Researcher: The target is limonene-1,2-epoxide hydrolase from Alphaproteobacteria.

Target sequence: MTREQTPEGVVRAFIAAWCGPDLDQVCAMLGQDVIYHNIPMDPLVGKGAVEAYLRAAGPFEDSDWELLHIAANGEHVLTERIDRMVKGGKPIALPLMGIFRVSGGLICEWRDYFDLAMYRSQMA

Starting nanobody, numbered sequentially rather than by an antibody scheme: QLQLVESGGGLVQAGGSLRLSCTASGSTYGMGWFRQGPGKEREFVAVIYVGDGSTYYVDSVKGRFTISRDNAKNTLYLQMNSLKSEDTAVYYCAAIEASDSLELYWGKGTRVTVSS

Structure prediction before any mutation:
Amino acid sequence: MTREQTPEGVVRAFIAAWCGPDLDQVCAMLGQDVIYHNIPMDPLVGKGAVEAYLRAAGPFEDSDWELLHIAANGEHVLTERIDRMVKGGKPIALPLMGIFRVSGGLICEWRDYFDLAMYRSQMA
Amino acid sequence: QLQLVESGGGLVQAGGSLRLSCTASGSTYGMGWFRQGPGKEREFVAVIYVGDGSTYYVDSVKGRFTISRDNAKNTLYLQMNSLKSEDTAVYYCAAIEASDSLELYWGKGTRVTVSS
Repeated sequence: MTREQTPEGVVRAFIAAWCGPDLDQVCAMLGQDVIYHNIPMDPLVGKGAVEAYLRAAGPFEDSDWELLHIAANGEHVLTERIDRMVKGGKPIALPLMGIFRVSGGLICEWRDYFDLAMYRSQMA
Repeated sequence: QLQLVESGGGLVQAGGSLRLSCTASGSTYGMGWFRQGPGKEREFVAVIYVGDGSTYYVDSVKGRFTISRDNAKNTLYLQMNSLKSEDTAVYYCAAIEASDSLELYWGKGTRVTVSS
């Protein structure tokens, strides 16, 4: 077996693809019916919409999602991260909790919980 | 709210050219073109990043389409050459606002029809 098949392994590979960055691989790992939800915002539904957002928003320079904790429960994978990146010359370090649902080796749900005011203050 | 207004769509014969424009009402980080053909999902075409000017294209348009931006006018362009019938779609401008990268804004779209 040439790739990780567990939900946790898929999420670790997804984070690695993001941090490469390898947006083609990131998008290839999304299920057709994926729901991507940054909780302070409206959710994005479907691979087409999610890909559109990810490509318009990235690639971020020096992306380094620091994975603090990870735990799997069935198809669901919970992560505590500090998502580090540089955007417009500004260093961002955003603590967050995320949950993924992996089905058939693909990301089908992706929800990130974070403090919107903290994010916006670093972008100011 | 970021406002995006596209123009330049139309009817063109295969092998022809069109130039699409999209004017943004404010500063953007990334701007791109997406398209939705009949009965299909919206798909990525090309993107340009304001900071370093990097561009990326879907494979099917490489060498035929060129994305560019006039930063002074907040205007995004898509030069489409050697058009094929499979390029027929509504073309949407999309952008991430420079002050907030959490929300994608869309234009209303401009129709491109490539006839044989």

Modeller: The structures are computed, so every effect on binding is a prediction rather than a measurement.

Researcher: In the first round, does the binder edit L104A leave binding intact?

Modeller: No, it is predicted to impair binding severely. Binder L104 rests against A52 and Y53 on a target helix, and with alanine there is no reliable placement of the binder. A methyl group is probably too short to cover that hydrophobic patch.

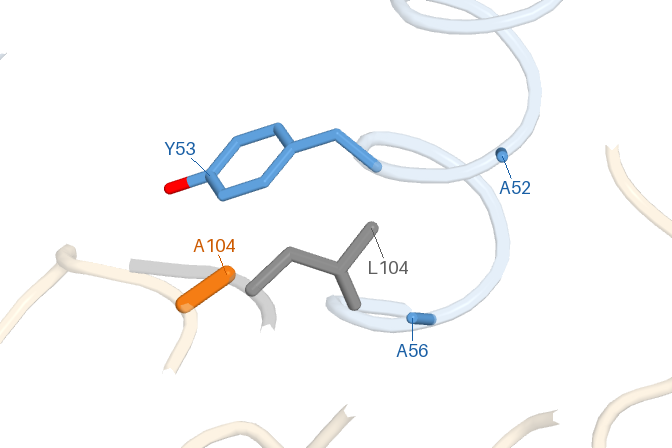
L104A beside target A52, Y53 and A56, with the old side chain gray, the new one orange and target residues blue. The close-ups each come from a single predicted structure, whose polar contacts are dashed; the text counts only contacts that most of the models share.

Researcher: What does G30Y do to the interaction with the target?

Modeller: It greatly loosens the predicted interaction. Binder G30 only grazes target A56, and the tyrosine variant finds no convincing way to dock. There may be too little room for a ring so near the helix.

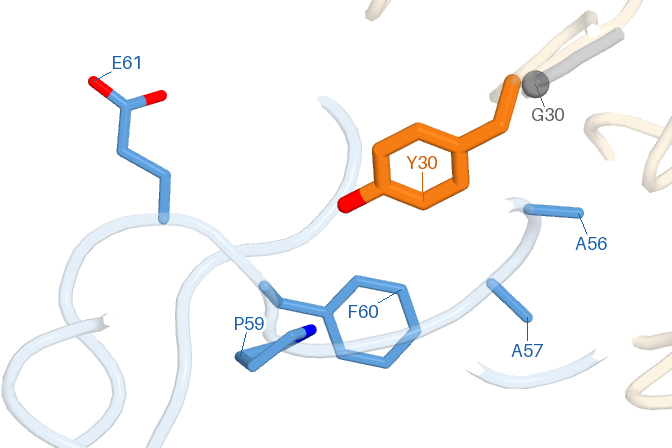
G30Y with target A56, A57, P59, F60 and E61.

Researcher: Gain, loss or no change from G30L?

Modeller: A large predicted loss. Again, glycine's light contact with target A56 gives way to an uncertain binding arrangement. Leucine has no ring, which suggests that bulk in general is the trouble.

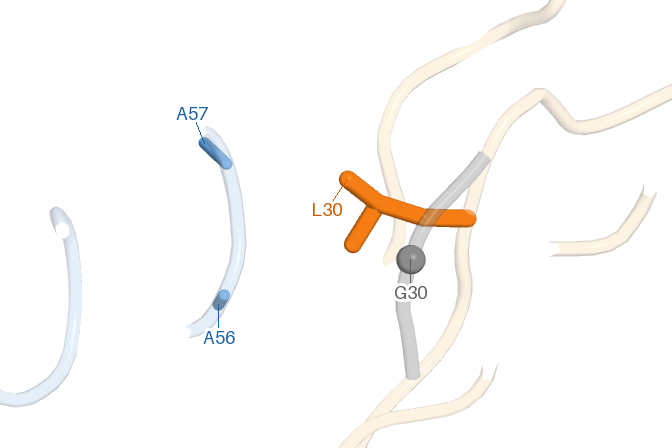
G30L with target A56 and A57.

Researcher: If Y49D were the only difference from the baseline, would binding remain the same?

Modeller: No, it would be expected to decrease. Binder Y49 hydrogen-bonds to the backbone of target R55 and G58 and lies against G58 and P59. Aspartate merely brushes target P59 and K87. A short, charged group is probably a poor cover for this glycine-proline loop.

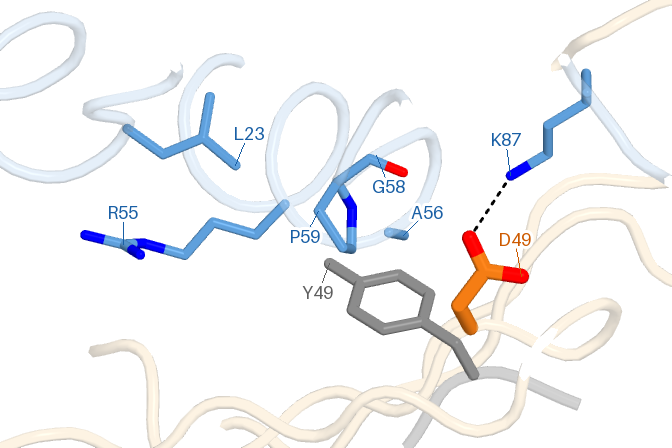
Y49D with target R55, G58, P59 and K87.

Researcher: Does V47W leave binding intact?

Modeller: No, it impairs predicted binding. Binder V47 has only glancing contact with target R55 and A56, and with tryptophan the complex is poorly defined. The large indole may crowd the helix.

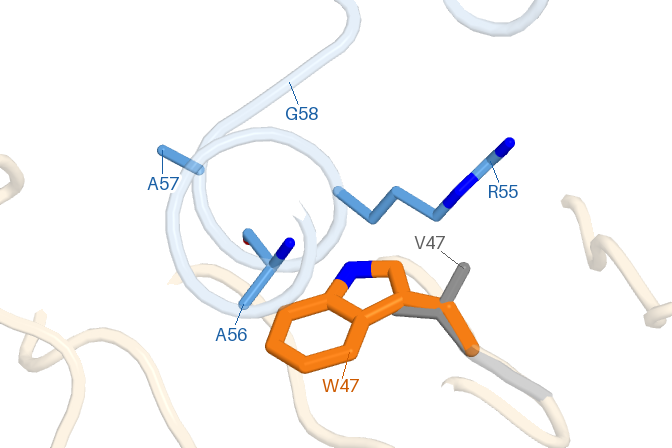
V47W, overlaid on the earlier design's pose, with target R55, A56, A57 and G58.

Researcher: Say what D100T does to the interaction.

Modeller: It loosens the modelled interaction. Binder D100 sits against target R120 and forms a salt bridge with it, whereas threonine only skims target Y119 and R120. Losing the negative charge opposite the arginine is the likely cost.

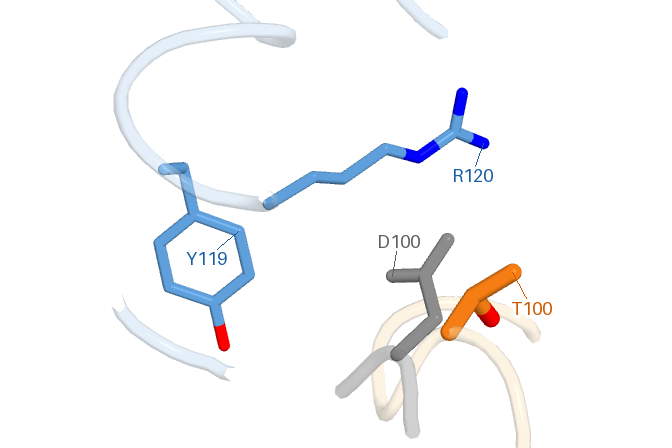
D100T with target Y119 and R120.

Researcher: Gain, loss or no change from G30S+I96K?

Modeller: A predicted gain, and the pair enters the baseline. Where glycine hardly met target A56, binder S30 hydrogen-bonds to its backbone. Binder K96 keeps isoleucine's contacts with target A56 and A57, though not Y53. Elsewhere, binder Y29 gains a hydrogen bond to the target A57 backbone, and binder E103 leaves target M41. Serine seems small enough to fit while offering a hydroxyl, but neither edit can be credited alone.

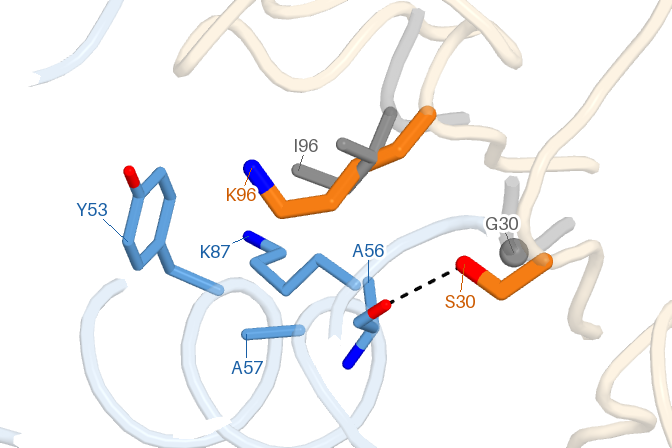
G30S+I96K with target Y53, A56, A57 and K87.

Researcher: With S30R as the only difference from this baseline, would binding stay the same?

Modeller: No, it is predicted to fall sharply. Serine's hydrogen bond to the target A56 backbone is given up, and the binder has no dependable position. As with tyrosine and leucine, the side chain is probably too big.

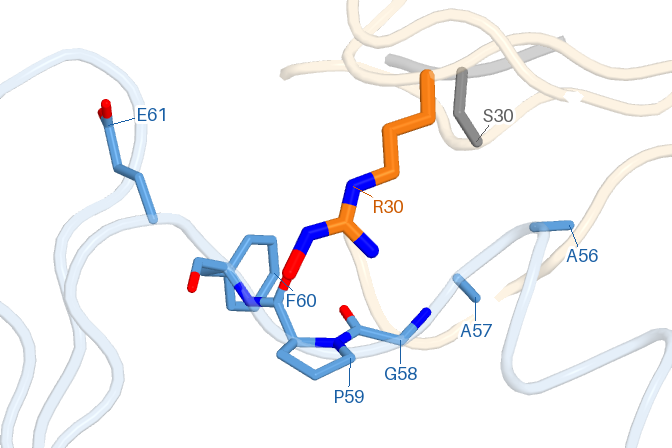
S30R with target A56 through E61.

Researcher: Does Y49W leave binding intact?

Modeller: No, predicted binding suffers badly. Tryptophan still lies against target G58 and P59, but its hydrogen bond goes to the backbone of A57 instead of R55. Binder Y29 loses its own bond to target A57, and binder D100 loses contact with target M123. Meanwhile, binder S101 gains hydrogen bonds to target K87 and Y119, and binder E103 regains target M41. The larger ring may shift the fit, though these exchanges do not explain so large a drop.

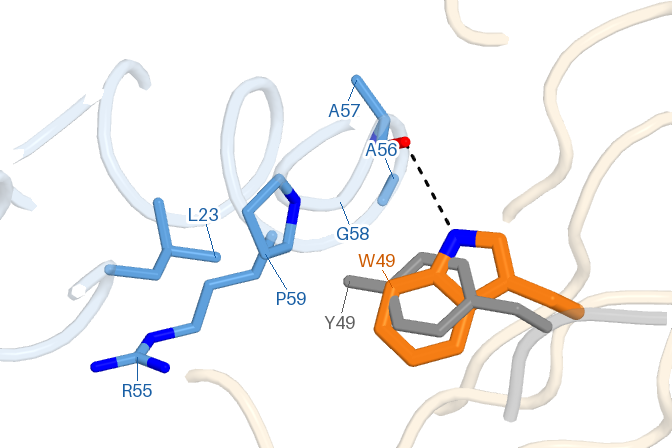
Y49W with target R55, A57, G58 and P59.

Researcher: What does V47Q+D100M do to the interaction?

Modeller: It is predicted to loosen it greatly. Binder Q47 meets target R55 more fully than valine does. Binder M100 keeps contact with target R120 and M123 and reaches A124, but the salt bridge disappears, as does the bond from binder Y29 to target A57. The missing charge is a plausible cause, given D100T, although this round cannot separate the edits.

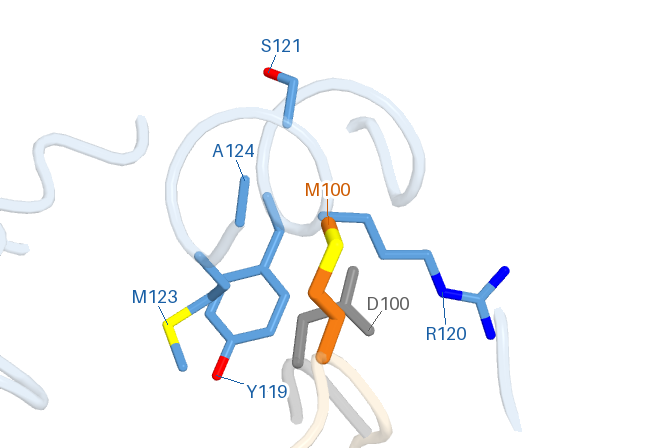
D100M with target Y119, R120, M123 and A124.

Researcher: Gain, loss or no change from Y29Q?

Modeller: A predicted loss. Glutamine stays against target K87 and hydrogen-bonds to it, but lacks tyrosine's bond to the target A57 backbone. Binder K96 and S101 gain hydrogen bonds to target Y53 and Y119 respectively, and binder E103 touches target M41, while binder D100 loses its close fit against target R120 and M123. The new polar contacts apparently cannot replace what tyrosine supplies.

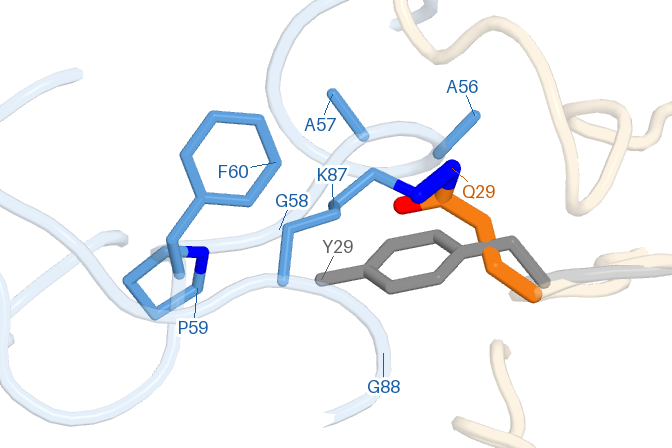
Y29Q with target A57, F60 and K87.

Researcher: If K96W were the only change to the baseline, would binding remain the same?

Modeller: No, computed binding would decrease steeply. Tryptophan retains lysine's contacts with target A56 and A57 and adds Y53. Binder E103 picks up target M41, while binder Y29 loses its bond to target A57. A rigid ring may suit this site less than a flexible chain with a charged tip, despite touching more of the helix.

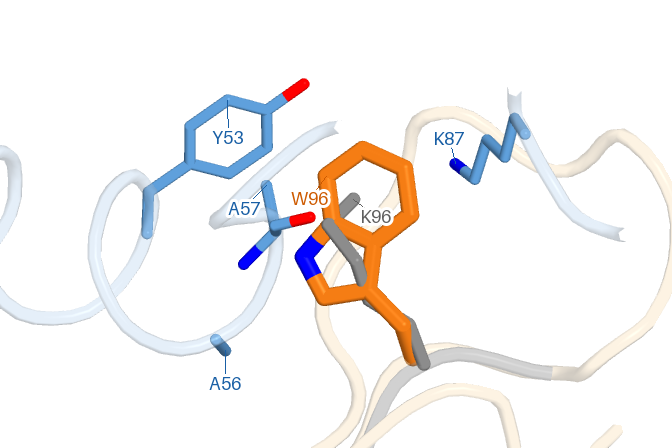
K96W with target Y53, A56, A57 and K87.

Researcher: Does L104T leave binding intact?

Modeller: No, it is expected to impair binding heavily. Leucine covers target A52 and Y53, whereas the threonine variant cannot be placed with confidence. Together with L104A, this suggests that the helix needs a sizeable hydrophobic partner here.

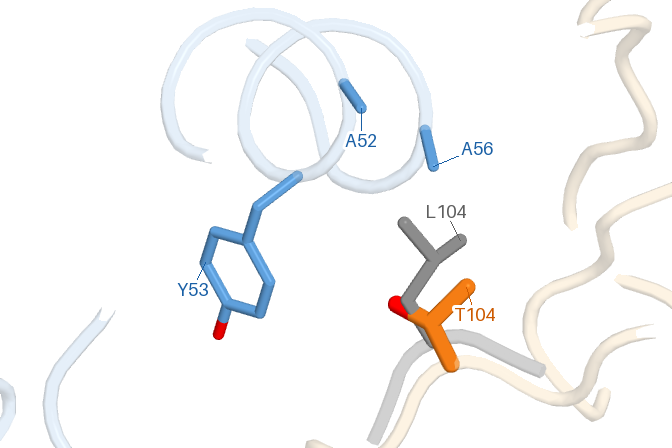
L104T with target A52, Y53 and A56.

Researcher: Say what Y29I does to the interaction.

Modeller: It loosens the predicted interaction. Tyrosine reaches target K87 and the A57 backbone, but isoleucine makes no lasting contact with the target. Binder K96 does gain a hydrogen bond to target Y53. Since glutamine also falls short, tyrosine's combination of ring and hydroxyl probably matters.

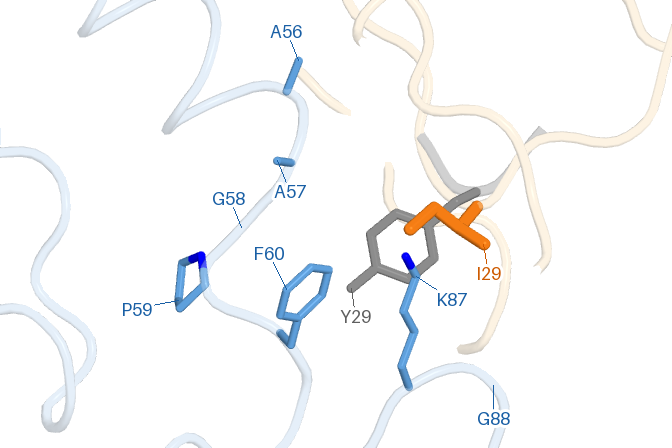
Y29I with target A57, F60 and K87.

Researcher: Gain, loss or no change from Y49I?

Modeller: A predicted gain, so Y49I joins G30S+I96K in the baseline. Isoleucine gives up tyrosine's bond to the target R55 backbone and its fit against G58 and P59, only brushing A57 and G58. However, binder F34 and V47 now settle against target A56, and binder K96 hydrogen-bonds to target Y53. Binder Y29 loses its bond to target A57, and binder D100 and L104 lose target M123 and A52 respectively. A compact nonpolar residue may let its neighbours seat better, without aspartate's charge or tryptophan's bulk.

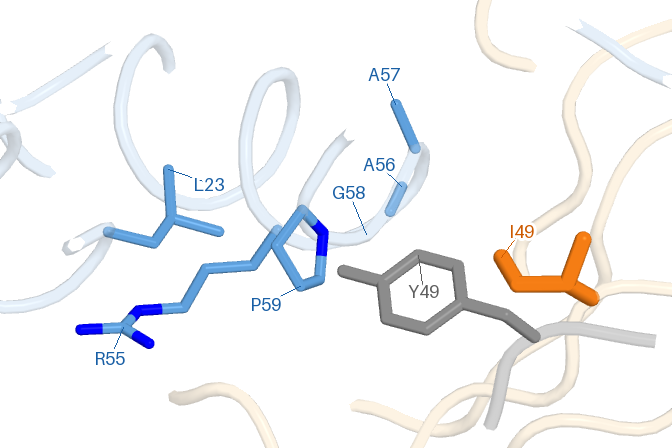
Y49I with target R55 through P59.

Researcher: If S99K were the only difference from that baseline, would binding remain the same?

Modeller: No, a large decrease is predicted. Binder S99 makes only faint contact with target M123, yet the lysine variant has no well-defined docking. Added length or charge could be responsible, but the contacts do not settle it.

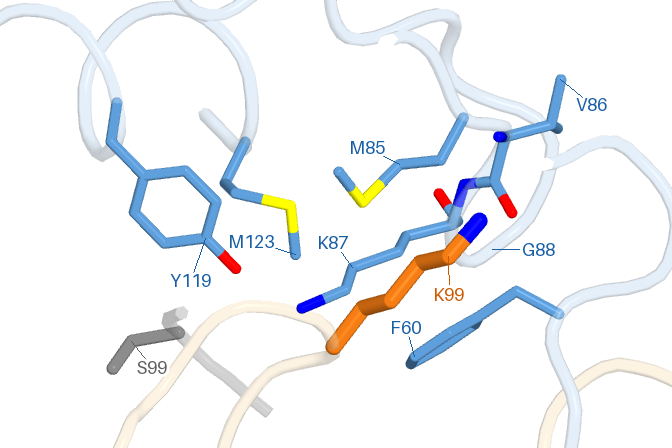
S99K, overlaid on the earlier design's pose, with target F60, K87, Y119 and M123.

Researcher: Does S101I leave binding intact?

Modeller: Yes, and it improves predicted binding, so it is carried into the baseline. Serine's hydrogen bonds to target K87 and Y119 are exchanged for nonpolar contacts with target F60 and M123. Binder Y56 gains a hydrogen bond to target E61. Binder K96 loses its bond to target Y53, and binder D100 loses its backbone bond and close contact with target Y119. Covering the hydrophobic patch probably outweighs those losses.

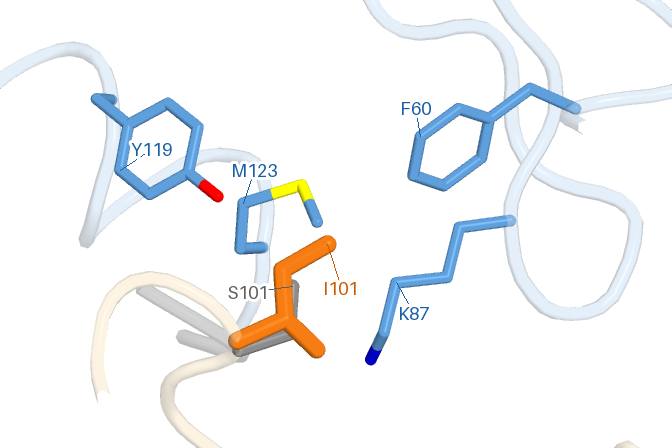
S101I with target F60, K87, Y119 and M123.

Researcher: What does K96L do to the interaction?

Modeller: It greatly loosens the modelled interaction. Leucine touches target Y53, A56 and A57, just as lysine does, so the differences lie elsewhere. Binder Y56 loses its bond to target E61, and binder I101 leaves target F60. The hydrogen bond with target Y53 passes from the backbone of binder L102 to that of I101, and binder L104 regains target A52. Considering K96W too, lysine may help hold the surrounding interface in place.

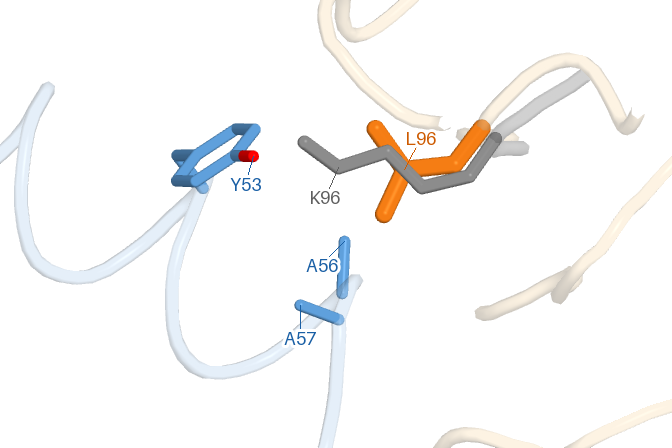
K96L with target Y53, A56 and A57.

Researcher: Which design is best overall?

Modeller: The one carrying G30S+Y49I+I96K+S101I. It is predicted to bind far better than the start, with a confidently modelled interface.

Final sequence: QLQLVESGGGLVQAGGSLRLSCTASGSTYSMGWFRQGPGKEREFVAVIIVGDGSTYYVDSVKGRFTISRDNAKNTLYLQMNSLKSEDTAVYYCAAKEASDILELYWGKGTRVTVSS

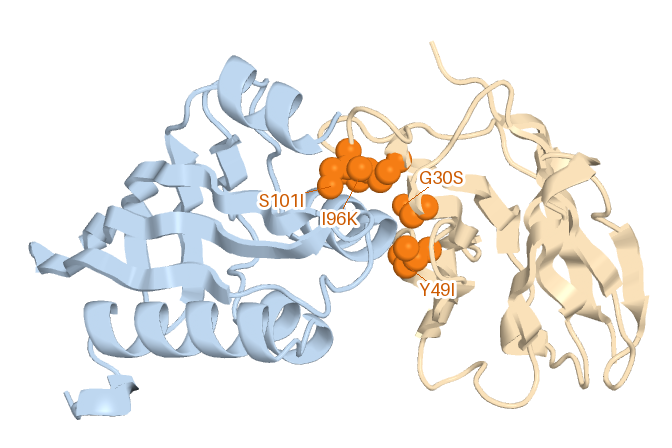
The whole final complex, with the target pale blue, the binder pale orange and the side chains of G30S+Y49I+I96K+S101I as orange spheres.

Researcher: What does this target want from a binder?

Modeller: The predictions favor close, largely nonpolar coverage of the target helix from A52 to A57, supplied by binder F34, F44, L104, W106 and K96. Binder position 104 does best with leucine, 96 with lysine, and 30 with a small residue such as serine, which bonds to the helix backbone. At binder position 49, compact isoleucine is preferred despite little direct contact.

Around that core, they favor hydrophobic I101 on the binder against target F60 and M123, and a negative charge at binder D100 opposite target R120. Binder Y29 also rests on target F60, binder Y56 meets target P59 and E61, and binder L102 covers target M41 and Y119.

On the binder, they argue against bulk at 30, tryptophan at 47, aspartate or tryptophan at 49, leucine or tryptophan at 96, and lysine at 99, as well as replacing Y29, neutralizing D100 or shortening L104. Extra contacts at one residue are not enough when the predicted fit of the whole interface suffers.